# Shaping a minibinder for a Hydrogenophaga phosphatase-family protein

The target is a phosphatidic acid phosphatase type 2/haloperoxidase domain-containing protein from Hydrogenophaga. Its site combines helices bearing charged, polar and hydrophobic side chains with loops rich in glycine and threonine.

Target sequence: MHDSRCAAATFSTAVDTPPLASNASAWWLGALLLTGLWDLSGLDLAFMQQFGTPHGFAWQHSWVLERVLHEGVRQAATGFFLLIALWTLWPTRWNQPRLVALALPRRERLAVLLSVTLSLAAVNLIKNTSQTSCPWDLQAFGGTAVYVSHWTWGLTDGGTGRCFPGGHASSAFAFLALSLPWLLPHAGTPRRRAVGLRWLAGVLVAGALAGAVQTARGAHYPSHTLWTMVICGGVSLALWRLMRPRRGTA

The starting binder, of 70 residues: SYDDDFDKFRKELKKKFLEFLKKNGLDPDDEEARDYWHKNYGDEYYREFRREHSGLYNQFWYFLFGDPYY

Backbone model:
């Protein structure tokens, strides 16, 4: 009669897998490096000159950009957040065979919900402490402030501040965590790489578009969108790893 | 809408700043005059605007989805 400790030890060694989390960390570090390189390039202000003049930003009040792609997308993101909360609370015993996303363990669904929440909170905390103002507040673009790097601490720019990083872009990038249960499943859950890559690509595209909308309106520099992506990705990846069940204790 | 109210606020803030400069004989290019204005008046006007547009619902969604001012 086999001892359960004997069976557990044999099973543990037989199912060791390479750490996929190191590959995700490498991609995140690459995104961080890209973001840092853009920031060091000093191209933010020059880039904004494509959309702004000394009279302001012509597209600031475009009906499509302001009402649909800013206000409307914020409302859609709110609804999507509520759907994720429902998804997290949904009892797995009610799952239909065709509702694959509802088959995920509640802990993984909770990790996604917490990652979205903490990503949004992190972006908003940084924004509330920021002393730098948005491009549309600059004298160069019809406002009253002067350009100051978001890395310059302790100096006001003569504007309202609170611009860095990109709040609207976080309405999309906060959902990066939706890719994680499919790309980096915890133990005992099968990987569904294609599903995870579609979530990842869709969120990245949505975040880039949300950021581009705000850049065209004069609300944010391109670096703000990039830093929002990095912050949300970092929070999501860190929380996903912290909520990983310990191996062998189930 | 909130965006419309915020745009009106920004225009009024600029008007108040320019009136401050004219009243005190200051140059709009003077960095110290800009810093003094915003630290002593501009920040308080912004906080007042926030208080006038802060309800329980707005505070909840501000926490989750960021500053509705942008």
């Amino acid at each position: 009669m086999h001892d359960s400790r004997c069976a557990a030890a044999t099973f543990s060694t037989a199912v060791d897998t390479p750490p996929l989390a190191s590959n995700a960390s490498a991609w995140w570090l690459g995104a961080l490096l890209l973001t840092g390189l853009w920031d060091l390039s000093g191209l933010d202000l020059a880039f904004m000159q494509q959309f702004g003049t000394p009279h302001g930003f012509a597209w600031q009040h475009s009906w499509v950009l302001e009402r649909v792609l800013h206000e409307g997308v914020r409302q859609a993101a709110t609804g999507f957040f509520l759907l994720i909360a429902l998804w997290t609370l949904w009892p797995t015993r009610w799952n239909q065979p065709r509702l694959v996303a509802l088959a995920l363990p509640r802990r993984e669904r909770l990790a996604v919900l917490l990652s979205v929440t903490l990503s949004l909170a992190a972006v908003n905390l940084i924004k509330n402490t920021s002393q730098t103002s948005c491009p549309w507040d600059l004298q160069a673009f019809g406002g009253t402030a002067v350009y100051v790097s978001h890395w310059t601490w302790g100096l006001t720019d003569g504007g309202t501040g609170r611009c860095f990083p990109g709040g609207h872009a976080s309405s999309a990038f906060a959902f990066l965590a939706l890719s994680l249960p499919w790309l980096l499943p915890h133990a005992g859950t099968p990987r569904r790489r294609a599903v995870g890559l579609r979530w990842l690509a869709g969120v990245l595209v949505a975040g880039a578009l949300a950021g581009a909308v705000q850049t065209a309106r004069g609300a944010h520099y391109p670096s703000h969108t990039l830093w929002t992506m990095v912050i949300c990705g970092g929070v999501s990846l860190a929380l996903w790893r912290l909520m990983r069940p310990r191996r062998g204790t189930a | 809408s909130y965006d419309d109210d915020f745009d009106k606020f920004r225009k009024e803030l600029k008007k108040k700043f320019l009136e401050f400069l004219k009243k005190n004989g200051l140059d709009p290019d003077d960095e110290e005059a800009r810093d003094y204005w915003h630290k002593n008046y501009g920040d308080e006007y912004y906080r007042e605007f926030r208080r006038e547009h802060s309800g329980l619902y707005n505070q909840f969604w501000y926490f989750l989805f960021g500053d509705p001012y942008y």

Every structure and every effect on binding here is computed, and none is measured. The starting design, which has no reliable pose on the target, is the first running best. Each step mutates the running best, and mutated residues are always the binder's.

## Step 1

Q: What comes of tryptophan in place of Phe63 (helix 3) and tyrosine in place of Asp67 (the tail loop), neither of which has known contacts?

A: No real change is expected. The larger aromatics leave the pose unresolved, and the start is kept.

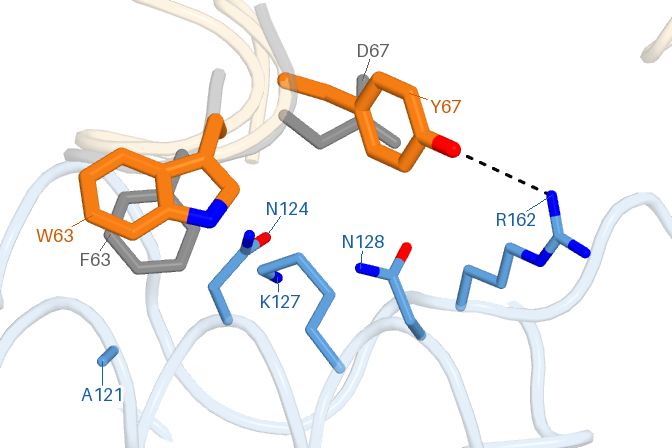
Tryptophan in place of Phe63 and tyrosine in place of Asp67, old side chains gray and new orange, with target Asn124, Lys127 and Arg162 blue. The close-ups each come from a single predicted structure, whose polar contacts are dashed; the description keeps to bonds found in a majority of the models.

## Step 2

Q: With contacts still undefined, how does helix 2 take isoleucine in place of Arg34 and leucine in place of Arg50?

A: The pair is expected to hurt. No trustworthy pose emerges to explain the cost of trading these charges for hydrocarbon.

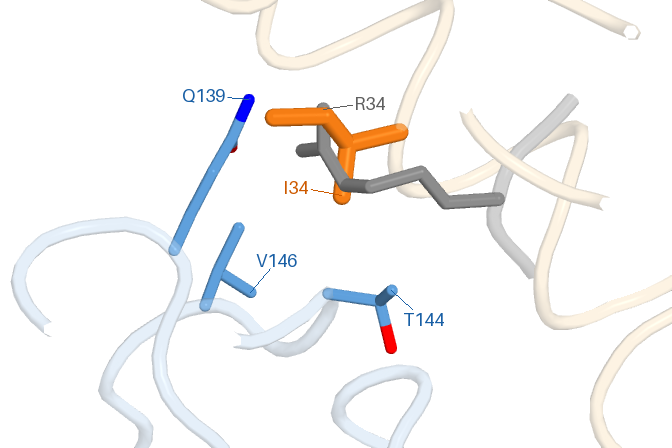
Isoleucine in place of Arg34, with target Gln139, Thr144 and Val146.

## Step 3

Q: What about tyrosine in place of Arg10 (helix 1) and glutamine in place of Gly66 (tail), both without established partners?

A: These too are expected to hurt. Placement remains uncertain, so contacts offer no reason.

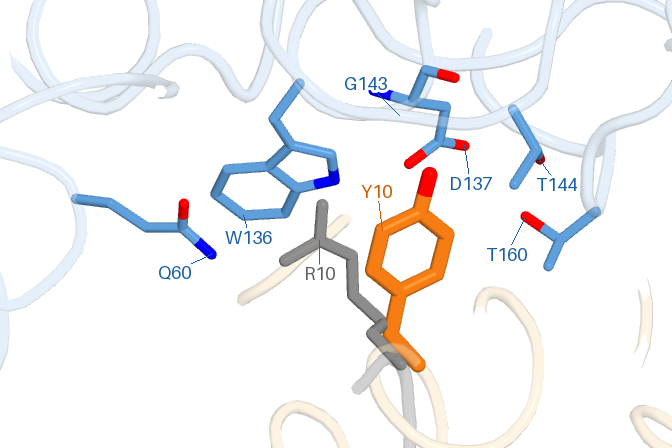
Tyrosine in place of Arg10, with target Trp136, Asp137 and Thr160.

## Step 4

Q: How does the unplaced binder respond to glutamate in place of Asp3 (helix 1) and glutamine in place of Tyr69 (tail)?

A: Predicted binding stays about level, and the start is retained. A pose does appear: Glu3 hydrogen-bonds to target His70 but lies near the acidic Glu66 and Glu71, while Gln69 grazes target His70, Trp136 and Gln214. Charge repulsion may offset any gain.

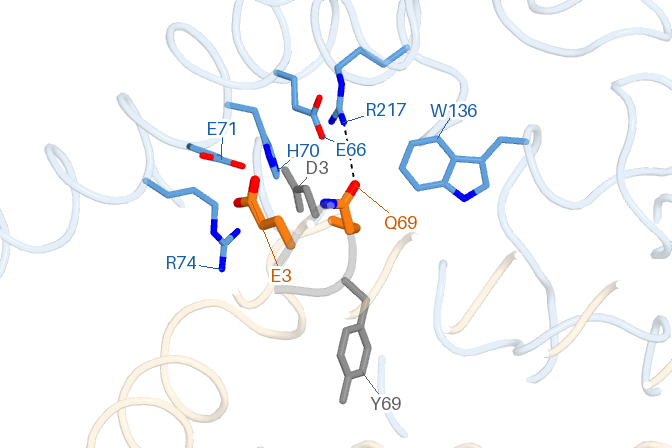
Glutamate in place of Asp3 and glutamine in place of Tyr69, with target His70, Glu71 and Trp136.

## Step 5

Q: What follows from tyrosine in place of Phe9 (helix 1) and glutamine in place of His38 (helix 2), where no contacts can yet be assigned?

A: They are expected to help greatly, and this becomes the running best. Gln38 rests against target Thr156, whereas Tyr9 has no consistent target partner. Glutamine may suit that polar loop, or tyrosine may steady the binder's fold; their shares cannot be separated.

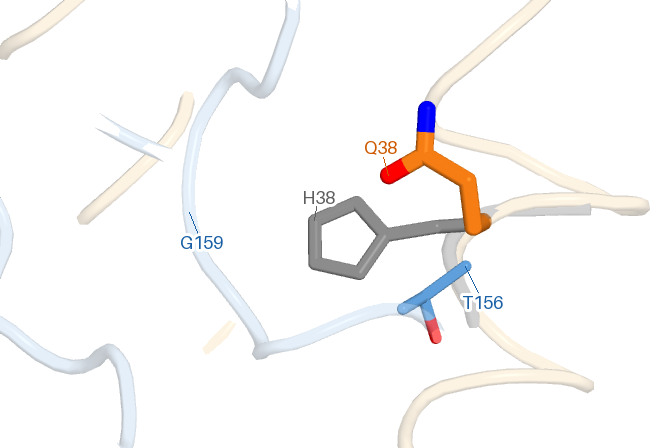
Glutamine in place of His38, the old binder overlaid on the new pose, with target Thr156 and Gly159.

## Step 6

Q: In the tail, Tyr69 leans on target Trp136. What does glutamine in place of Tyr69 do alone?

A: It is expected to hurt. Gln69 only brushes target Trp136 and nearby residues. Binder Phe65 gains contact with target Ala77, but the backbone of binder Tyr70 loses its hydrogen bond to target Gln214. In this design, the ring probably helps seat the tail.

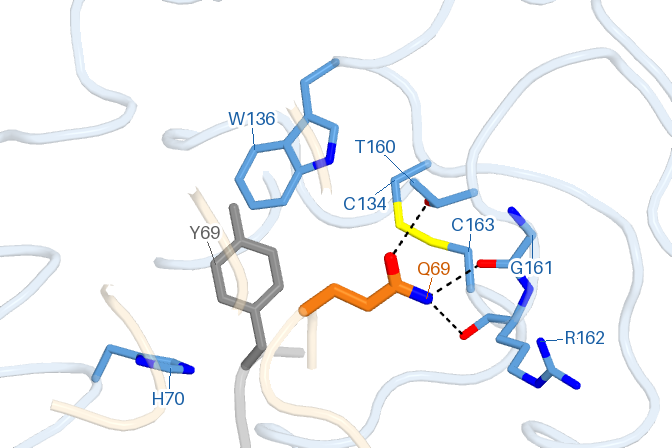
Glutamine in place of Tyr69, with target His70, Cys134 and Trp136.

## Step 7

Q: On helix 1, Arg10 touches target Trp136 and forms a salt bridge with Asp137, while Lys14 meets target Thr144 and hydrogen-bonds to the Gly142 backbone. What happens with tyrosine in place of Arg10 and histidine in place of Lys14?

A: The combination is expected to hurt badly, and the pose becomes unreliable. Losing the salt bridge is a plausible cause, though either mutation could contribute.

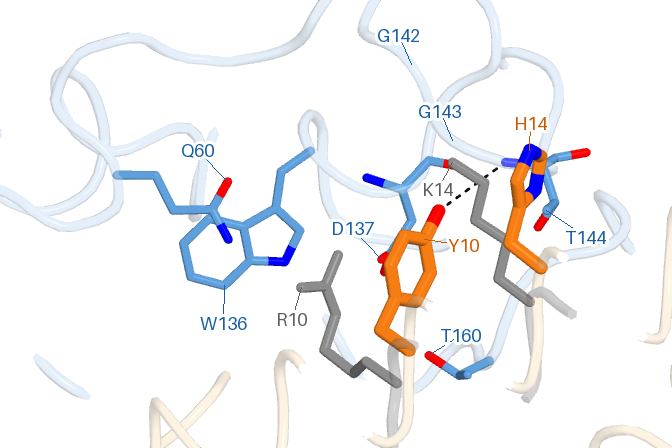
Tyrosine in place of Arg10 and histidine in place of Lys14, with target Trp136, Asp137 and Thr144.

## Step 8

Q: Phe17 (helix 1) covers target Thr144 and Gly158. Pro68 (tail) lies against target Arg74, its backbone hydrogen-bonded to that residue and His70. How do threonine in place of Phe17 and isoleucine in place of Pro68 fare?

A: They are expected to hurt. Thr17 retains only target Thr144, and Ile68 scarcely reaches target His70. Binder Arg34 loses its hydrogen bonds to target Thr156, although binder Asp35 gains one. Phenylalanine's breadth or proline's rigidity may be missed.

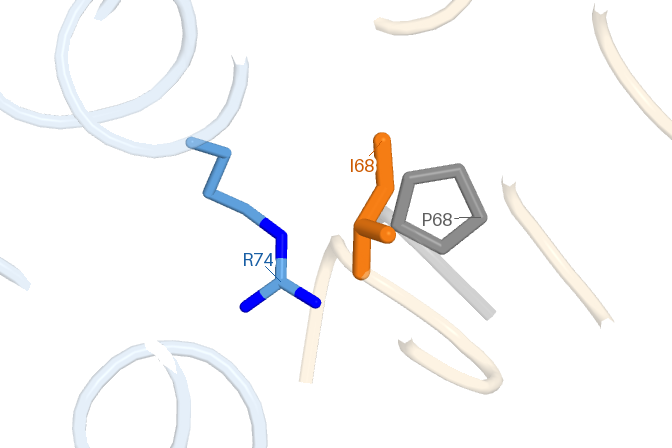
Isoleucine in place of Pro68, with target Arg74.

## Step 9

Q: On helix 2, the Asp35 backbone hydrogen-bonds to target Thr156, and Tyr46 lies against target Arg162. What of valine in place of Asp35 and glutamate in place of Tyr46?

A: This is expected to hurt severely, leaving no dependable pose. Branched valine may disturb the helix, or target Arg162 may favor an aromatic face over an opposite charge.

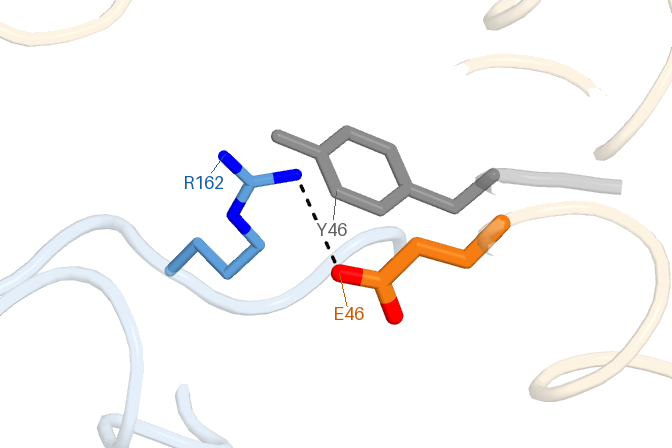
Glutamate in place of Tyr46, with target Arg162.

## Step 10

Q: Arg10 pairs with target Asp137. The terminal Tyr70 touches target Cys134 and hydrogen-bonds to Thr160, its backbone bonding to target His168, Gln214 and His220. What results from methionine in place of Arg10 and glutamine in place of Tyr70?

A: Together they are expected to hurt greatly. The binder can no longer be placed with confidence, perhaps because methionine offers length without arginine's charge.

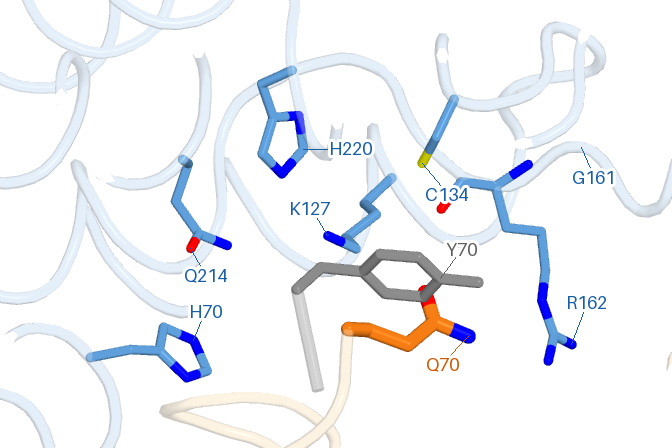
Glutamine in place of Tyr70, with target Cys134, Gln214 and His220.

## Step 11

Q: Arg10 engages target Trp136 and Asp137, and Asp35 engages target Thr156. How about asparagine in place of Arg10 and leucine in place of Asp35?

A: The mutations are expected to hurt sharply, and no clear pose survives. Short, neutral asparagine cannot form the salt bridge, though leucine may share the blame.

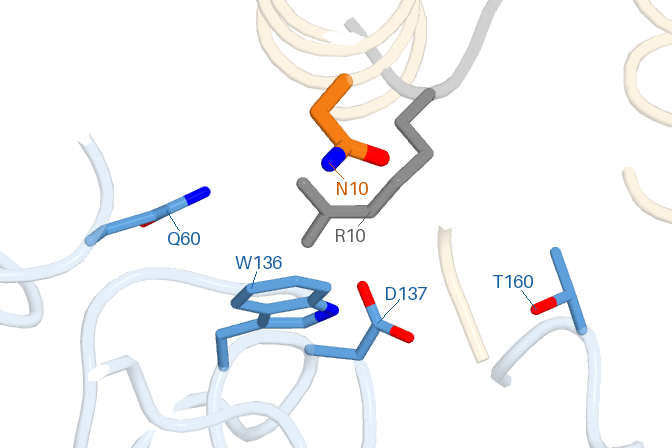
Asparagine in place of Arg10, with target Trp136 and Asp137.

## Step 12

Q: Asp3 forms a salt bridge with target Arg74, near Glu66 and Glu71. Arg34 lies along target Val146, Asp157 and Gly158 and hydrogen-bonds with Thr156. What do glutamate in place of Asp3 and lysine in place of Arg34 do?

A: Despite preserving charge, they are expected to hurt a great deal, and the pose turns uncertain. Glu3 is tolerated in step 4, albeit in another setting, so suspicion falls on losing arginine's flat, hydrogen-bonding guanidinium group.

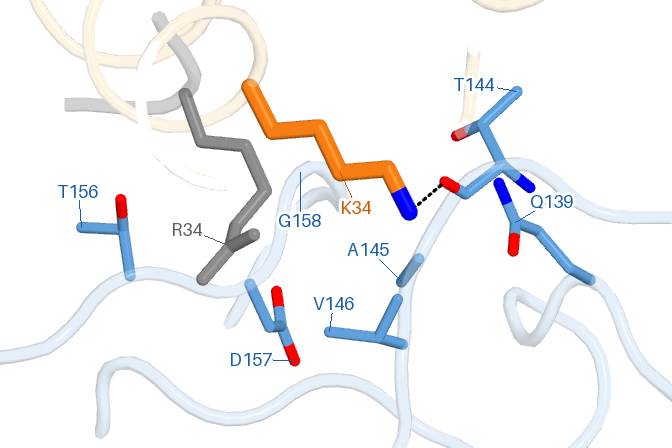
Lysine in place of Arg34, with target Val146, Thr156 and Asp157.

## Step 13

Q: Tyr70 contacts target Cys134 and Thr160 and makes its other hydrogen bonds through its backbone. What is the effect of threonine in place of Tyr70?

A: It is expected to make little difference, so tyrosine stays. Thr70 keeps target Cys134 and His220 and hydrogen-bonds to target Lys127 and the Gly167 backbone, while binder Tyr69 slips off target Trp136. New polar contacts may compensate for the missing ring.

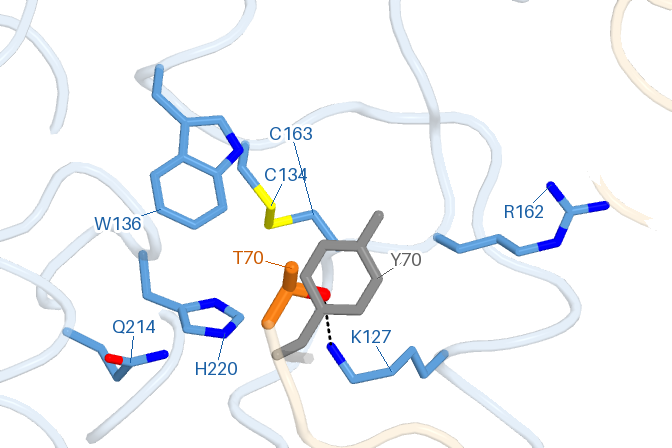
Threonine in place of Tyr70, with target Lys127, Cys134 and His220.

## Step 14

Q: Leu18 (helix 1) sits against target Thr144, and Asp43 (helix 2) just skims target Arg162. What comes of asparagine in place of Leu18 and tryptophan in place of Asp43?

A: The pair is expected to hurt badly, with no convincing pose remaining. Asparagine may sacrifice hydrophobic packing, or tryptophan may crowd the target's loop.

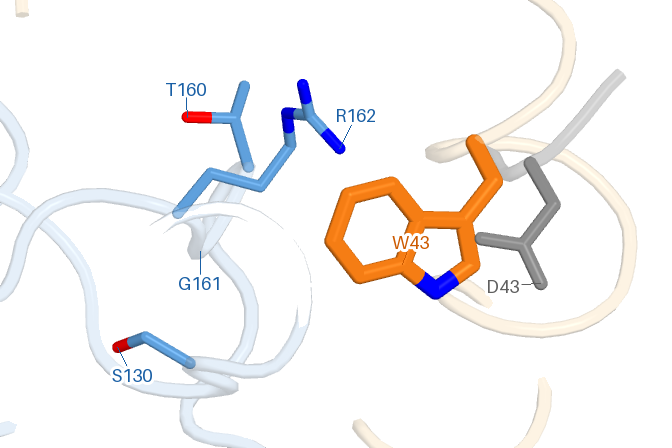
Tryptophan in place of Asp43, with target Thr160, Gly161 and Arg162.

## Step 15

Q: Arg34 holds the target loop around Thr156, and Tyr70 reaches target Cys134 and His168. How do glutamate in place of Arg34 and serine in place of Tyr70 perform?

A: They are expected to hurt severely, and the binder's position becomes doubtful. Since step 13 shows the ring can be replaced, a negative charge near target Asp157 is the likelier cause, though serine is not tested alone.

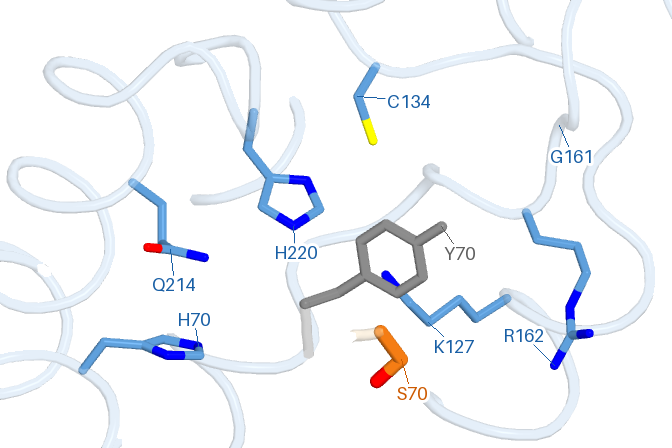
Serine in place of Tyr70, with target Lys127, Cys134 and His220.

## Step 16

Q: Lys14 on helix 1 touches target Thr144 and hydrogen-bonds to the Gly142 backbone. What does glutamine in place of Lys14 bring?

A: The mutation is expected to help and joins the running best. Gln14 keeps target Thr144 and hydrogen-bonds to Asp137, while binder Arg10 gains packing against target Asp137 and Thr160. The amide seems to reinforce this polar cluster, outweighing contacts lost by binder Arg34 and Pro68.

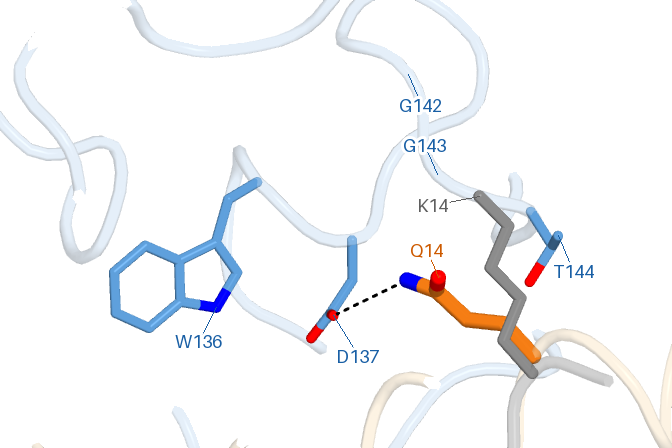
Glutamine in place of Lys14, with target Asp137, Gly142 and Thr144.

## Step 17

Q: Trp61 (helix 3) rests on target Gln75, and Tyr69 on target Trp136. What happens with glutamine in place of Trp61 and glutamine in place of Tyr69?

A: Together they are expected to help, and both are carried forward. Gln61 hydrogen-bonds to target Arg74 and Thr78. Gln69 lies against target Trp136, its backbone bonding to His70 and Gln214, and binder Phe60 now reaches target Phe81 and Leu82.

Gln69 alone is unfavorable in step 6, so context appears to matter. Removing the bulky tryptophan may let helix 3 and the tail settle differently, although binder Gln14 is also present now.

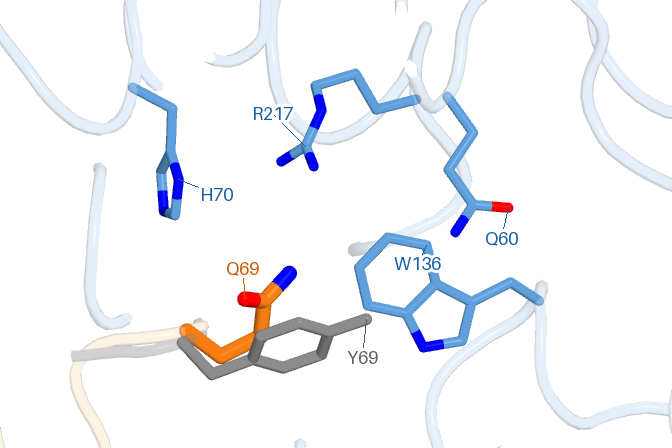
Glutamine in place of Tyr69, with target His70 and Trp136.

## Step 18

Q: Phe17 touches target Gly158, and Phe65 (helix 3) nestles among target Arg74, Ala77, Leu120 and Ser171. What of glutamine in place of Phe17 and leucine in place of Phe65?

A: These are expected to hurt and are not kept. Gln17 hydrogen-bonds to target Thr144 and the Gly158 backbone, but Leu65 misses target Ala77 and Leu120, and binder Asp3 loses its salt bridge to target Arg74. Leucine may underfill the pocket, though its effect is not isolated.

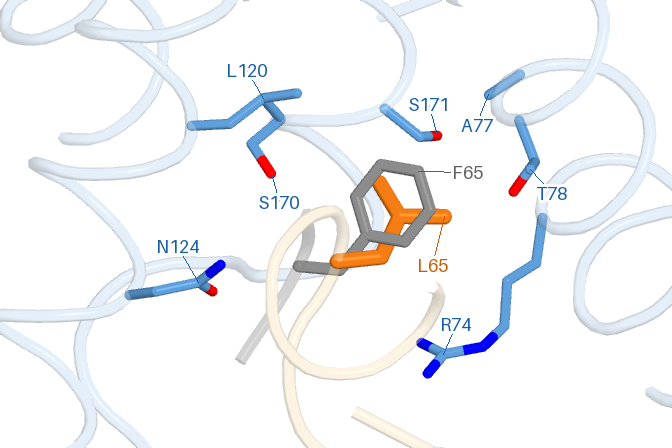
Leucine in place of Phe65, with target Arg74, Ala77, Leu120 and Ser171.

## What the target asks of a binder

The overall best comes from step 17 and carries Tyr9, Gln14, Gln38, Gln61 and Gln69. Its modelled interface is confident, and its predicted binding is far better than the start's.

Final sequence: SYDDDFDKYRKELQKKFLEFLKKNGLDPDDEEARDYWQKNYGDEYYREFRREHSGLYNQFQYFLFGDPQY

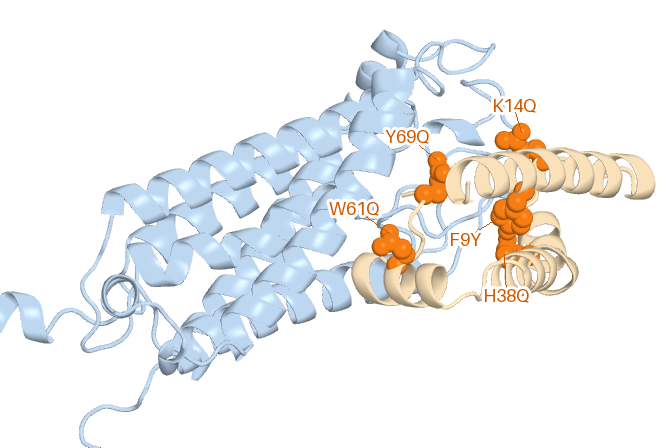
The final complex, target pale blue and binder pale orange, with side chains that differ from the start as orange spheres.

The predictions favor arginine at binder position 10 and glutamine at 14, both facing target Asp137. They also favor arginine at 34 and glutamine at 38 along the target's Thr156 loop, although Gln38 shares its credit with Tyr9. Against the target's helices, they favor phenylalanines at 60 and 65 for hydrophobic packing, with hydrogen-bonding glutamine at 61 accompanied by glutamine at 69. The tail bonds largely through its backbone, and position 70 accepts tyrosine or threonine.

They disfavor replacing binder Arg10 or Arg34, even the latter with lysine, and shrinking or polarizing the packing residues Phe17, Leu18, Tyr46 and Phe65. Hydrophobic replacements for Asp35, Asp43 or Pro68 also look risky. All those warnings rest on paired mutations, so individual blame is inferred. Glutamine at 69 is favored only in company with Gln14 and Gln61.